# Editing a nanobody against a Naegleria Bet v I family protein

The target was a Bet v I/Major latex protein domain-containing protein from Naegleria.

Target sequence, possibly a single domain: MSQQQTSAVANGKVYKSAVIPAPLESVWSLVRSFNGLPSWSGGVIASEIENNQSDNTIGCIRRLTIEGSDIPFRETLLAFDERNHSYSYDIVTSSLPITGYYATVSLKPVTDENKTFAEWSTEFYTQPEHLENCVKIVEGIFSGGLESLKKKFAK

Starting nanobody, numbered sequentially along the chain: QVKLEESGGGSVQTGGSLRLTCAASGRTEGIASMGWFRQAPGKEREFVSGINYIRNTTGYADSVKGRFTISRDNAKNTVDLQMNSLKPEDTAIYYCAASTGLATDVERVKFNYWGQGTQVTVSS

The predicted pose of the binder on its target:
Amino acid sequence: MSQQQTSAVANGKVYKSAVIPAPLESVWSLVRSFNGLPSWSGGVIASEIENNQSDNTIGCIRRLTIEGSDIPFRETLLAFDERNHSYSYDIVTSSLPITGYYATVSLKPVTDENKTFAEWSTEFYTQPEHLENCVKIVEGIFSGGLESLKKKFAK
Amino acid sequence: QVKLEESGGGSVQTGGSLRLTCAASGRTEGIASMGWFRQAPGKEREFVSGINYIRNTTGYADSVKGRFTISRDNAKNTVDLQMNSLKPEDTAIYYCAASTGLATDVERVKFNYWGQGTQVTVSS
């Protein structure tokens, strides 16, 4: 029989995108580093891969120092697609009251301008009373990161 | 990127009430906490009250508990401070503050956006 024991839960979804003024492979060479998030995403001070695992190894955990956060975020790399320029990850530990977080960073070419279309998306669950705030917070994180990436390639 | 604007300051007699409002504008979707600080002449800026949006919790300095109430309006991105039973010791410039930091407790928030301040004067 069902073992589902649920409080009321709400599903949050966030999608943000930006056009990065650089060729796809240039942007990907930076973004493809799972441990390299501080180099392009604003608000992320530091990252290290736990247990001496290699960057981009499926199952590795990046331990993030986030500006203003009182605890580190720990995130597991769940999927990596070198050919299609994307990766997906979850959250093991964070300050957010969310569960089932699954996010994807994806790049695609804007062929007629030789630029890059970057996407950052997620789906998660939380308690209904936290939904609006969690969505707004995650939107801010994704928007800020994409804006920082855009600025990094602006010339 | 976040702009904060205070309103509602002014002068009142001891025992009176004032309601301060702080409106946030700009890139507000990342705001995780908002609060109020105050600074009296010659003194350090001190925490008055705050709301942590991550857990929907509130906090108050001991000196204002029971007299001040903080509340928010998510739709308007505003936070209000209702100040009752005012004393001369409450005279100060009151600053709205906001944080995009992901602290889980109001006491641990590092506020990184600040308003220009609004004067509150409580006379004898």

All structures and binding outcomes here were computed, with no measured affinities behind them.

## 1. G30E+R55S+R108W

With G30E+R55S+R108W, the binder was predicted to bind much less avidly than the starting design. Its G30 (CDR1) had grazed the target's helical K136, I137 and G140, while R55 (CDR2) rested on target P97 and R108 (CDR3) on target D70. The variant had no reliable placement, so no single edit could be blamed.

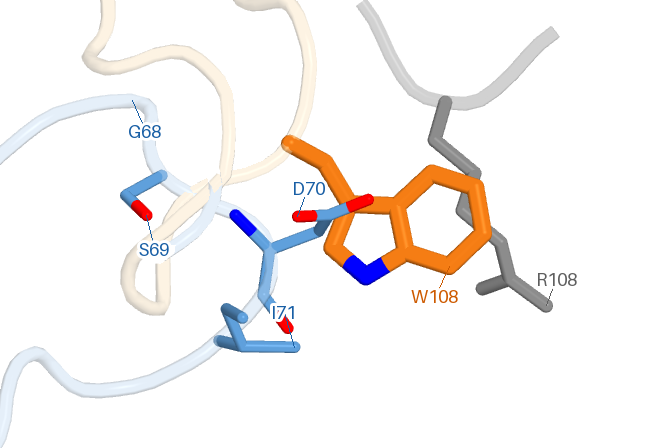
R108W laid onto the earlier design's pose near target G68, S69, D70 and I71, with the old side chain gray, the new one orange and target residues blue. Here and below, any dashes link polar atoms that lie close in one sampled model; the text follows the consensus of the predictions, so the two can differ.

## 2. M34T+R108K

Predicted binding after M34T+R108K was stronger, and this variant became the current lead. Binder position 34 (CDR1) made no persistent contact before or after. K108 kept a positive charge near the target's acidic D70 but only brushed it, and binder I54 stopped resting on target P97. These lighter contacts did not explain the gain.

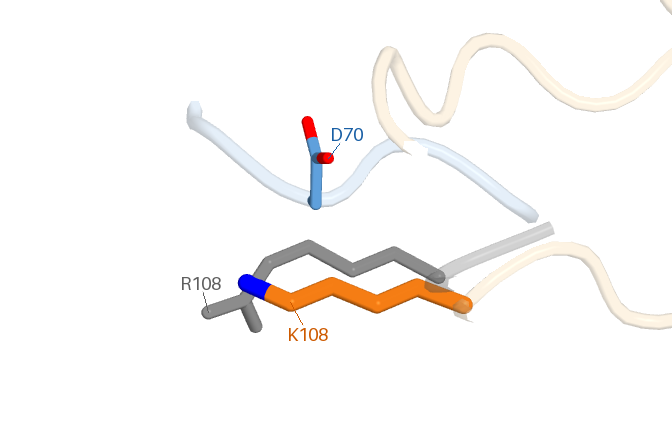
R108K beside target D70.

## 3. R55F+T104I

The computed verdict on R55F+T104I was much worse binding than the current lead's. Binder R55 had only skimmed target S95 and H130, but T104 (CDR3) hydrogen-bonded to target D70 through both backbone and side chain and leaned on S95. No dependable pose emerged. Isoleucine cannot replace threonine's hydroxyl, which may have mattered, though R55F could also have been responsible.

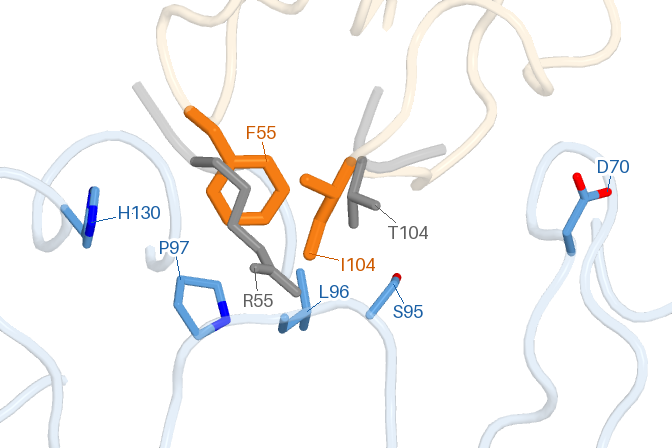
R55F+T104I with target D70, S95, P97 and H130.

## 4. E29D+A103R

With E29D+A103R, the binder was expected to hold the target less tightly. In CDR1, E29 had lightly touched the target helix around E139; the shorter D29 pressed against E139 and G140, bringing like charges close. In CDR3, R103 kept alanine's backbone hydrogen bond to target G68 and its contact with D70, while binder T104 lost contact with target S95. Repulsion was a plausible but unproven cause.

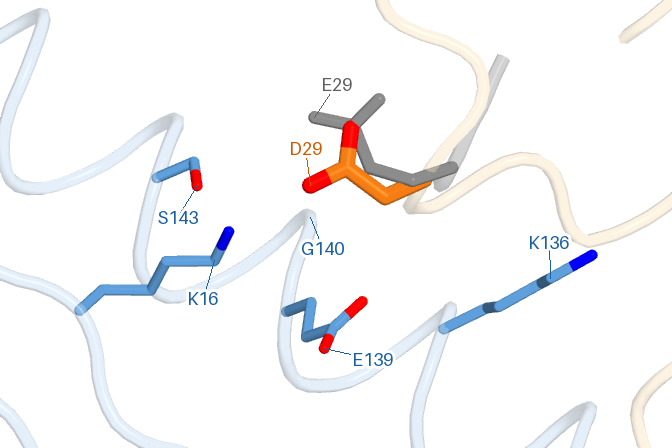
E29D among target K136, E139, G140 and S143.

## 5. G101E

Modelled binding after G101E was far weaker. Binder G101 (CDR3) had sat at the edge of target loop residues E67 and G68, and the variant could not be placed with confidence. Glycine may have provided a backbone shape or clearance that larger residues cannot, and glutamate also risked repelling E67.

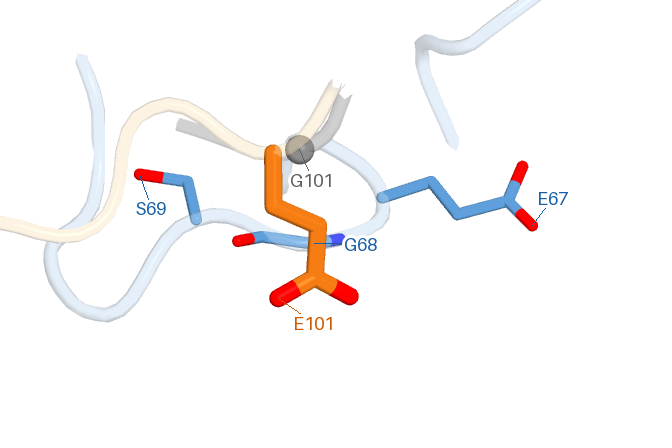
G101E laid onto the earlier design's pose beside target E67, G68 and S69.

## 6. A103Q

The prediction for A103Q was improved binding, and the edit joined M34T+R108K in the current lead. Like alanine, binder Q103 bonded backbone to backbone with target G68 and lay against D70. A neutral amide could suit this polar loop, but no new bond accounted for the gain. Binder T104 again lost contact with target S95, suggesting that this loss had not caused variant 4's decline.

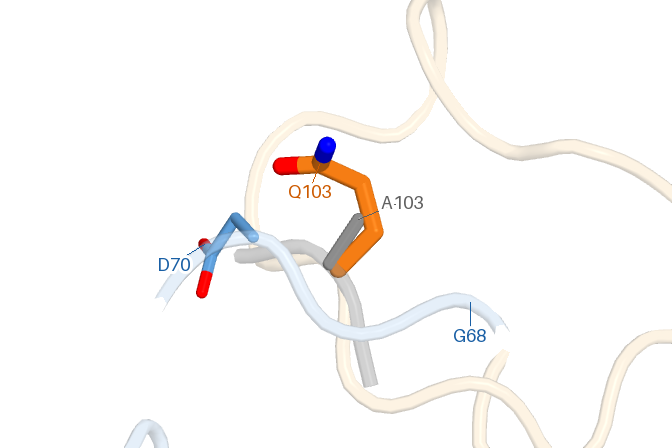
A103Q with target G68 and D70.

## 7. G30F+N56Y+L102Y

With G30F+N56Y+L102Y, predicted avidity for the target fell sharply. Binder G30 had bordered the helix at target K136, and N56 (CDR2) had hydrogen-bonded to target N133 and the E129 backbone. Binder L102 (CDR3) had nestled against target S69 and F73, its backbone bonding to G68 and S95. No credible pose remained, perhaps because aromatic rings crowded one or more of these sites.

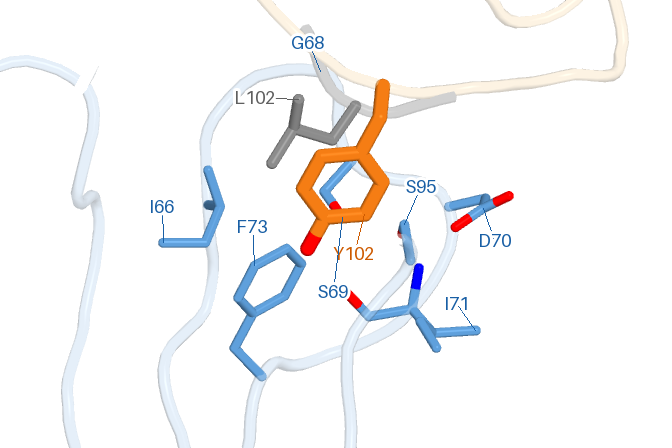
L102Y laid onto the earlier design's pose among target G68, S69, F73 and S95.

## 8. T104K

Computed binding after T104K was much weaker. Binder T104 had held target D70 through backbone and side-chain hydrogen bonds. Lysine could in principle pair with that aspartate, yet the variant gave no trustworthy pose. Losing the hydroxyl's bond may have been costly in this particular sequence.

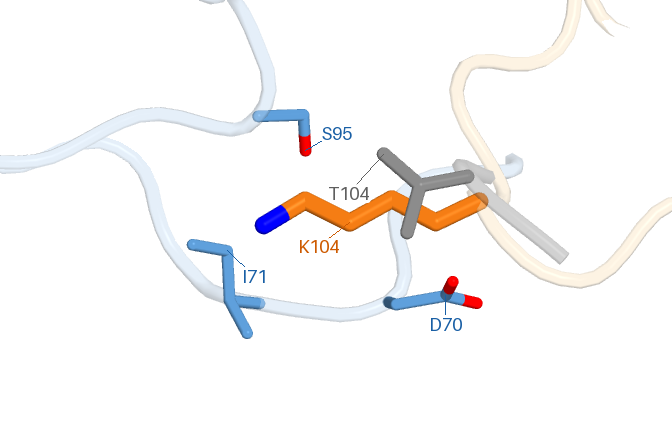
T104K near target D70, I71 and S95.

## 9. Y53N+G101F+L102T

The modelled verdict on Y53N+G101F+L102T was a large drop in binding. Binder Y53 (CDR2) had lain against target N133 and bonded to it through its backbone, G101 had skirted target E67 and G68, and L102 had contacted target S69 and F73. The variant's placement was unresolved. Reduced packing at 53 and 102, or added bulk at 101, could each have contributed.

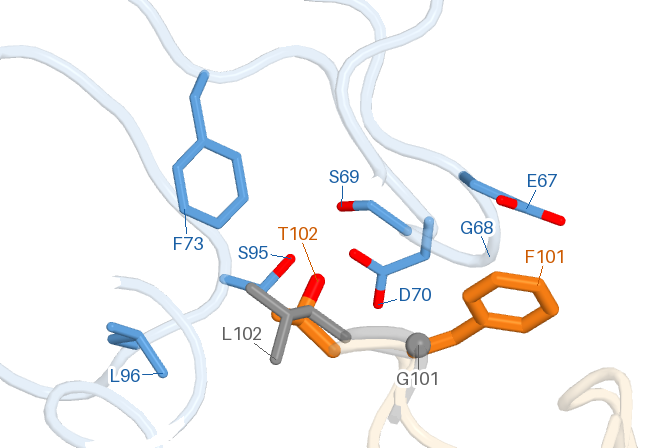
G101F+L102T laid onto the earlier design's pose near target E67, G68, S69 and F73.

## 10. I31V+L102I+T104N

With I31V+L102I+T104N, the binder was predicted to grip the target far less well. Its I31 (CDR1) had only brushed target I137, whereas L102 and T104 had held the target's loops around D70 and S95. These conservative-looking edits left no convincing pose. Isoleucine branches nearer the backbone than leucine and might have fitted poorly against target F73, but its effect was not isolated.

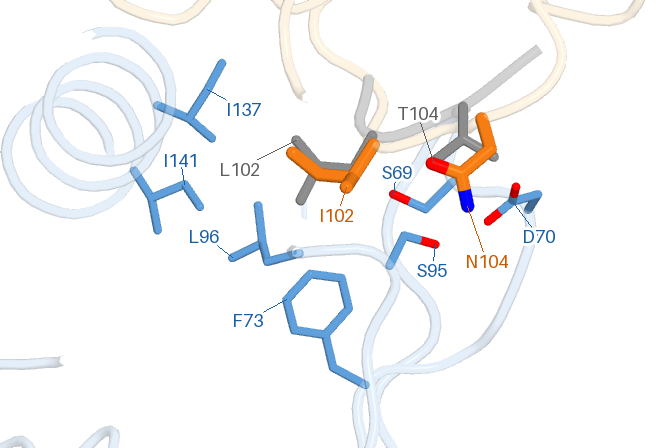
L102I+T104N with target S69, D70, F73 and S95.

## 11. R27S

Predicted binding after R27S was far weaker. Binder R27 (CDR1) had formed a salt bridge with the target's helical E147, whereas the short, uncharged serine made no lasting contact. Binder R55 settled against target P97, apparently without compensating. This lone edit suggested that a long, positive side chain mattered at 27.

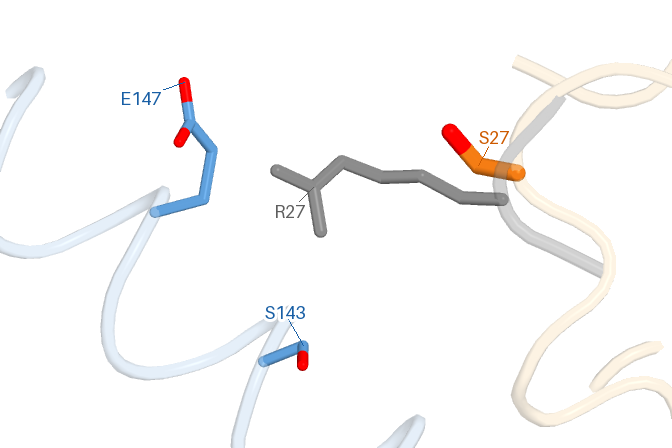
R27S near target S143 and E147.

## 12. T104K+E107Y

The computed verdict on T104K+E107Y was greatly worsened binding. Binder T104 had bonded to target D70, while E107 (CDR3) had no regular target contact. As in variant 8, no reliable pose formed, so adding E107Y did not offset T104K.

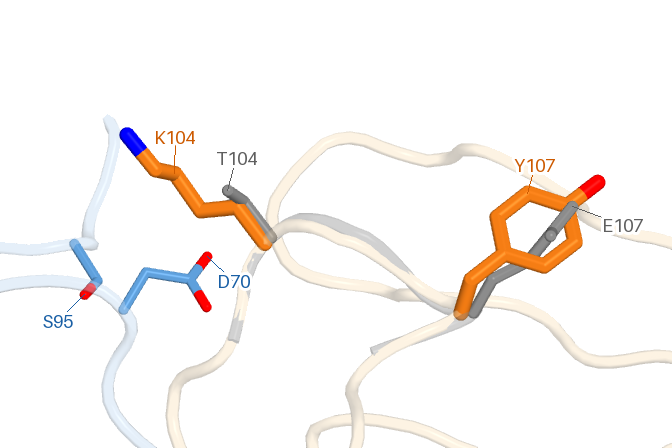
T104K+E107Y with target D70 and S95.

## 13. E29W

With E29W, the binder was expected to bind much less avidly. In the current lead, E29 lay against target K136 and E139 and bonded backbone to backbone with I137. Tryptophan left the complex without a well-defined arrangement. Together with variant 4, this hinted that glutamate's length and flexibility suited this charged helix surface.

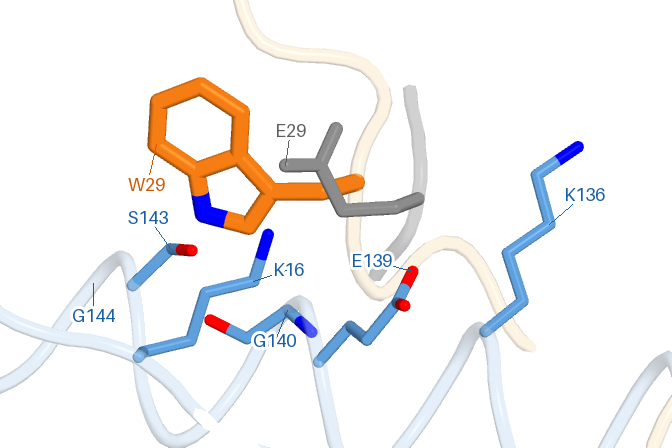
E29W near target K16, K136, E139 and G140.

## 14. I31L+I54E+L102N

Modelled binding after I31L+I54E+L102N was much weaker. Binder I31 had grazed target I137, I54 (CDR2) had skimmed a partly nonpolar patch including target L96, P97 and I137, and L102 had rested on target F73. No secure pose was found. Placing a charge at 54 and an amide at 102 may have removed useful hydrophobic contact.

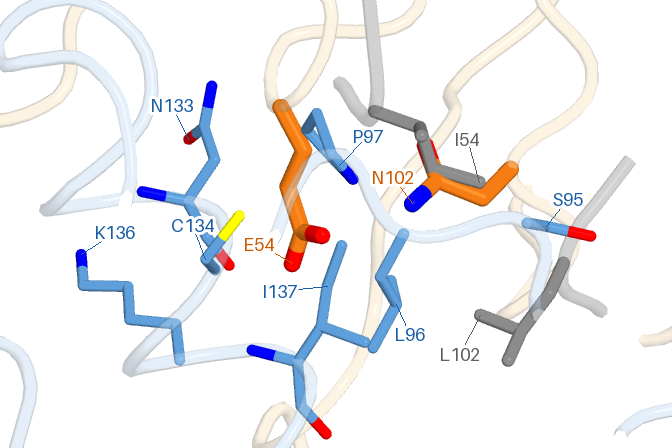
I54E+L102N laid onto the earlier design's pose near target S95, L96, P97 and I137.

## 15. R55Q+T104K+E107Y

The prediction for R55Q+T104K+E107Y was improved binding, making this variant the current lead. Binder K104 kept the backbone hydrogen bond to target D70 and formed a salt bridge with it, while Y107 made no sustained contact. Binder R55 had bonded to the target's S95 backbone; Q55 merely brushed H130. Elsewhere, binder R27 gained packing against target E147, and Q103 lost its backbone bond to target G68.

Only R55Q separated this variant from variant 12, so it made the difference in that background. Removing arginine's charge may have helped accommodate K104, although the contacts did not establish this.

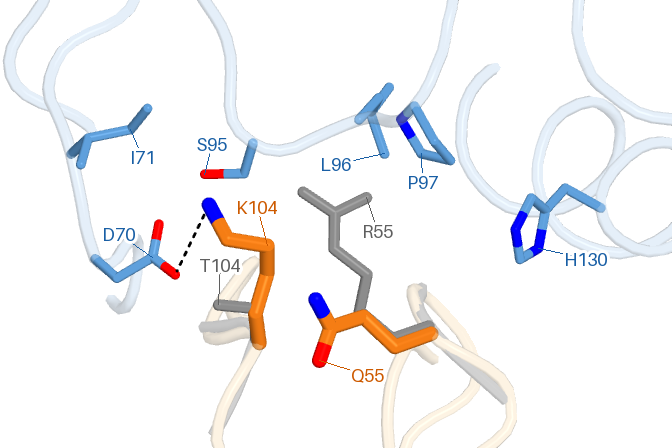
R55Q+T104K with target D70, S95, P97 and H130.

## The final design

Variant 15 was the best overall, carrying M34T+R55Q+A103Q+T104K+E107Y+R108K. It was predicted to bind far better than the starting design, with moderate confidence in its interface.

Final sequence: QVKLEESGGGSVQTGGSLRLTCAASGRTEGIASTGWFRQAPGKEREFVSGINYIQNTTGYADSVKGRFTISRDNAKNTVDLQMNSLKPEDTAIYYCAASTGLQKDVYKVKFNYWGQGTQVTVSS

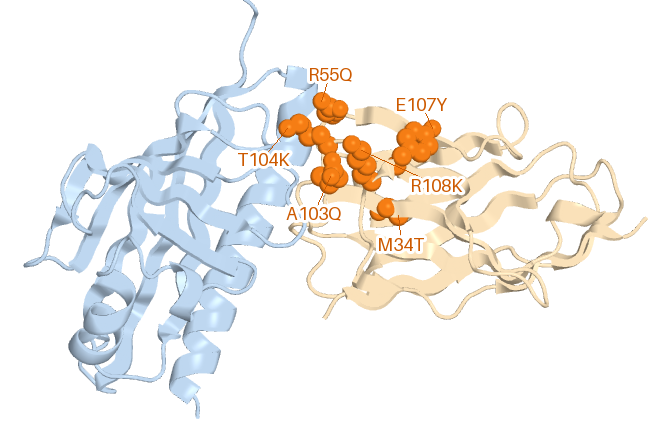
The whole final complex, with the target pale blue, the binder pale orange and side chains that differ from the start as orange spheres.

## What this target wants from a binder

Along the target's helices, the predictions favored a long, positive R27 on the binder reaching target E147 and the S143 backbone. They also favored keeping E29, despite its closeness to target E139, and a small G30 bonded to the target's K136 backbone. Binder Y53, N56 and framework R72 hydrogen-bonded to target N133, and framework N74 to target E132, suggesting a preference for polar partners there, though none was edited alone.

At the target's loops, the predictions favored the binder's compact G101, hydrophobic L102 against target F73, and neutral, polar Q103 against target D70. That aspartate accepted either a hydrogen bond from binder T104 or a salt bridge from K104, but lysine was favored only together with Q55, in a design also carrying Y107.

The predictions argued against serine at binder position 27, tryptophan at 29, glutamate at 101, and lysine at 104 while R55 remained. Every variant replacing G30 or L102 also fared much worse, but always with other edits, so caution at those positions rested on weaker evidence.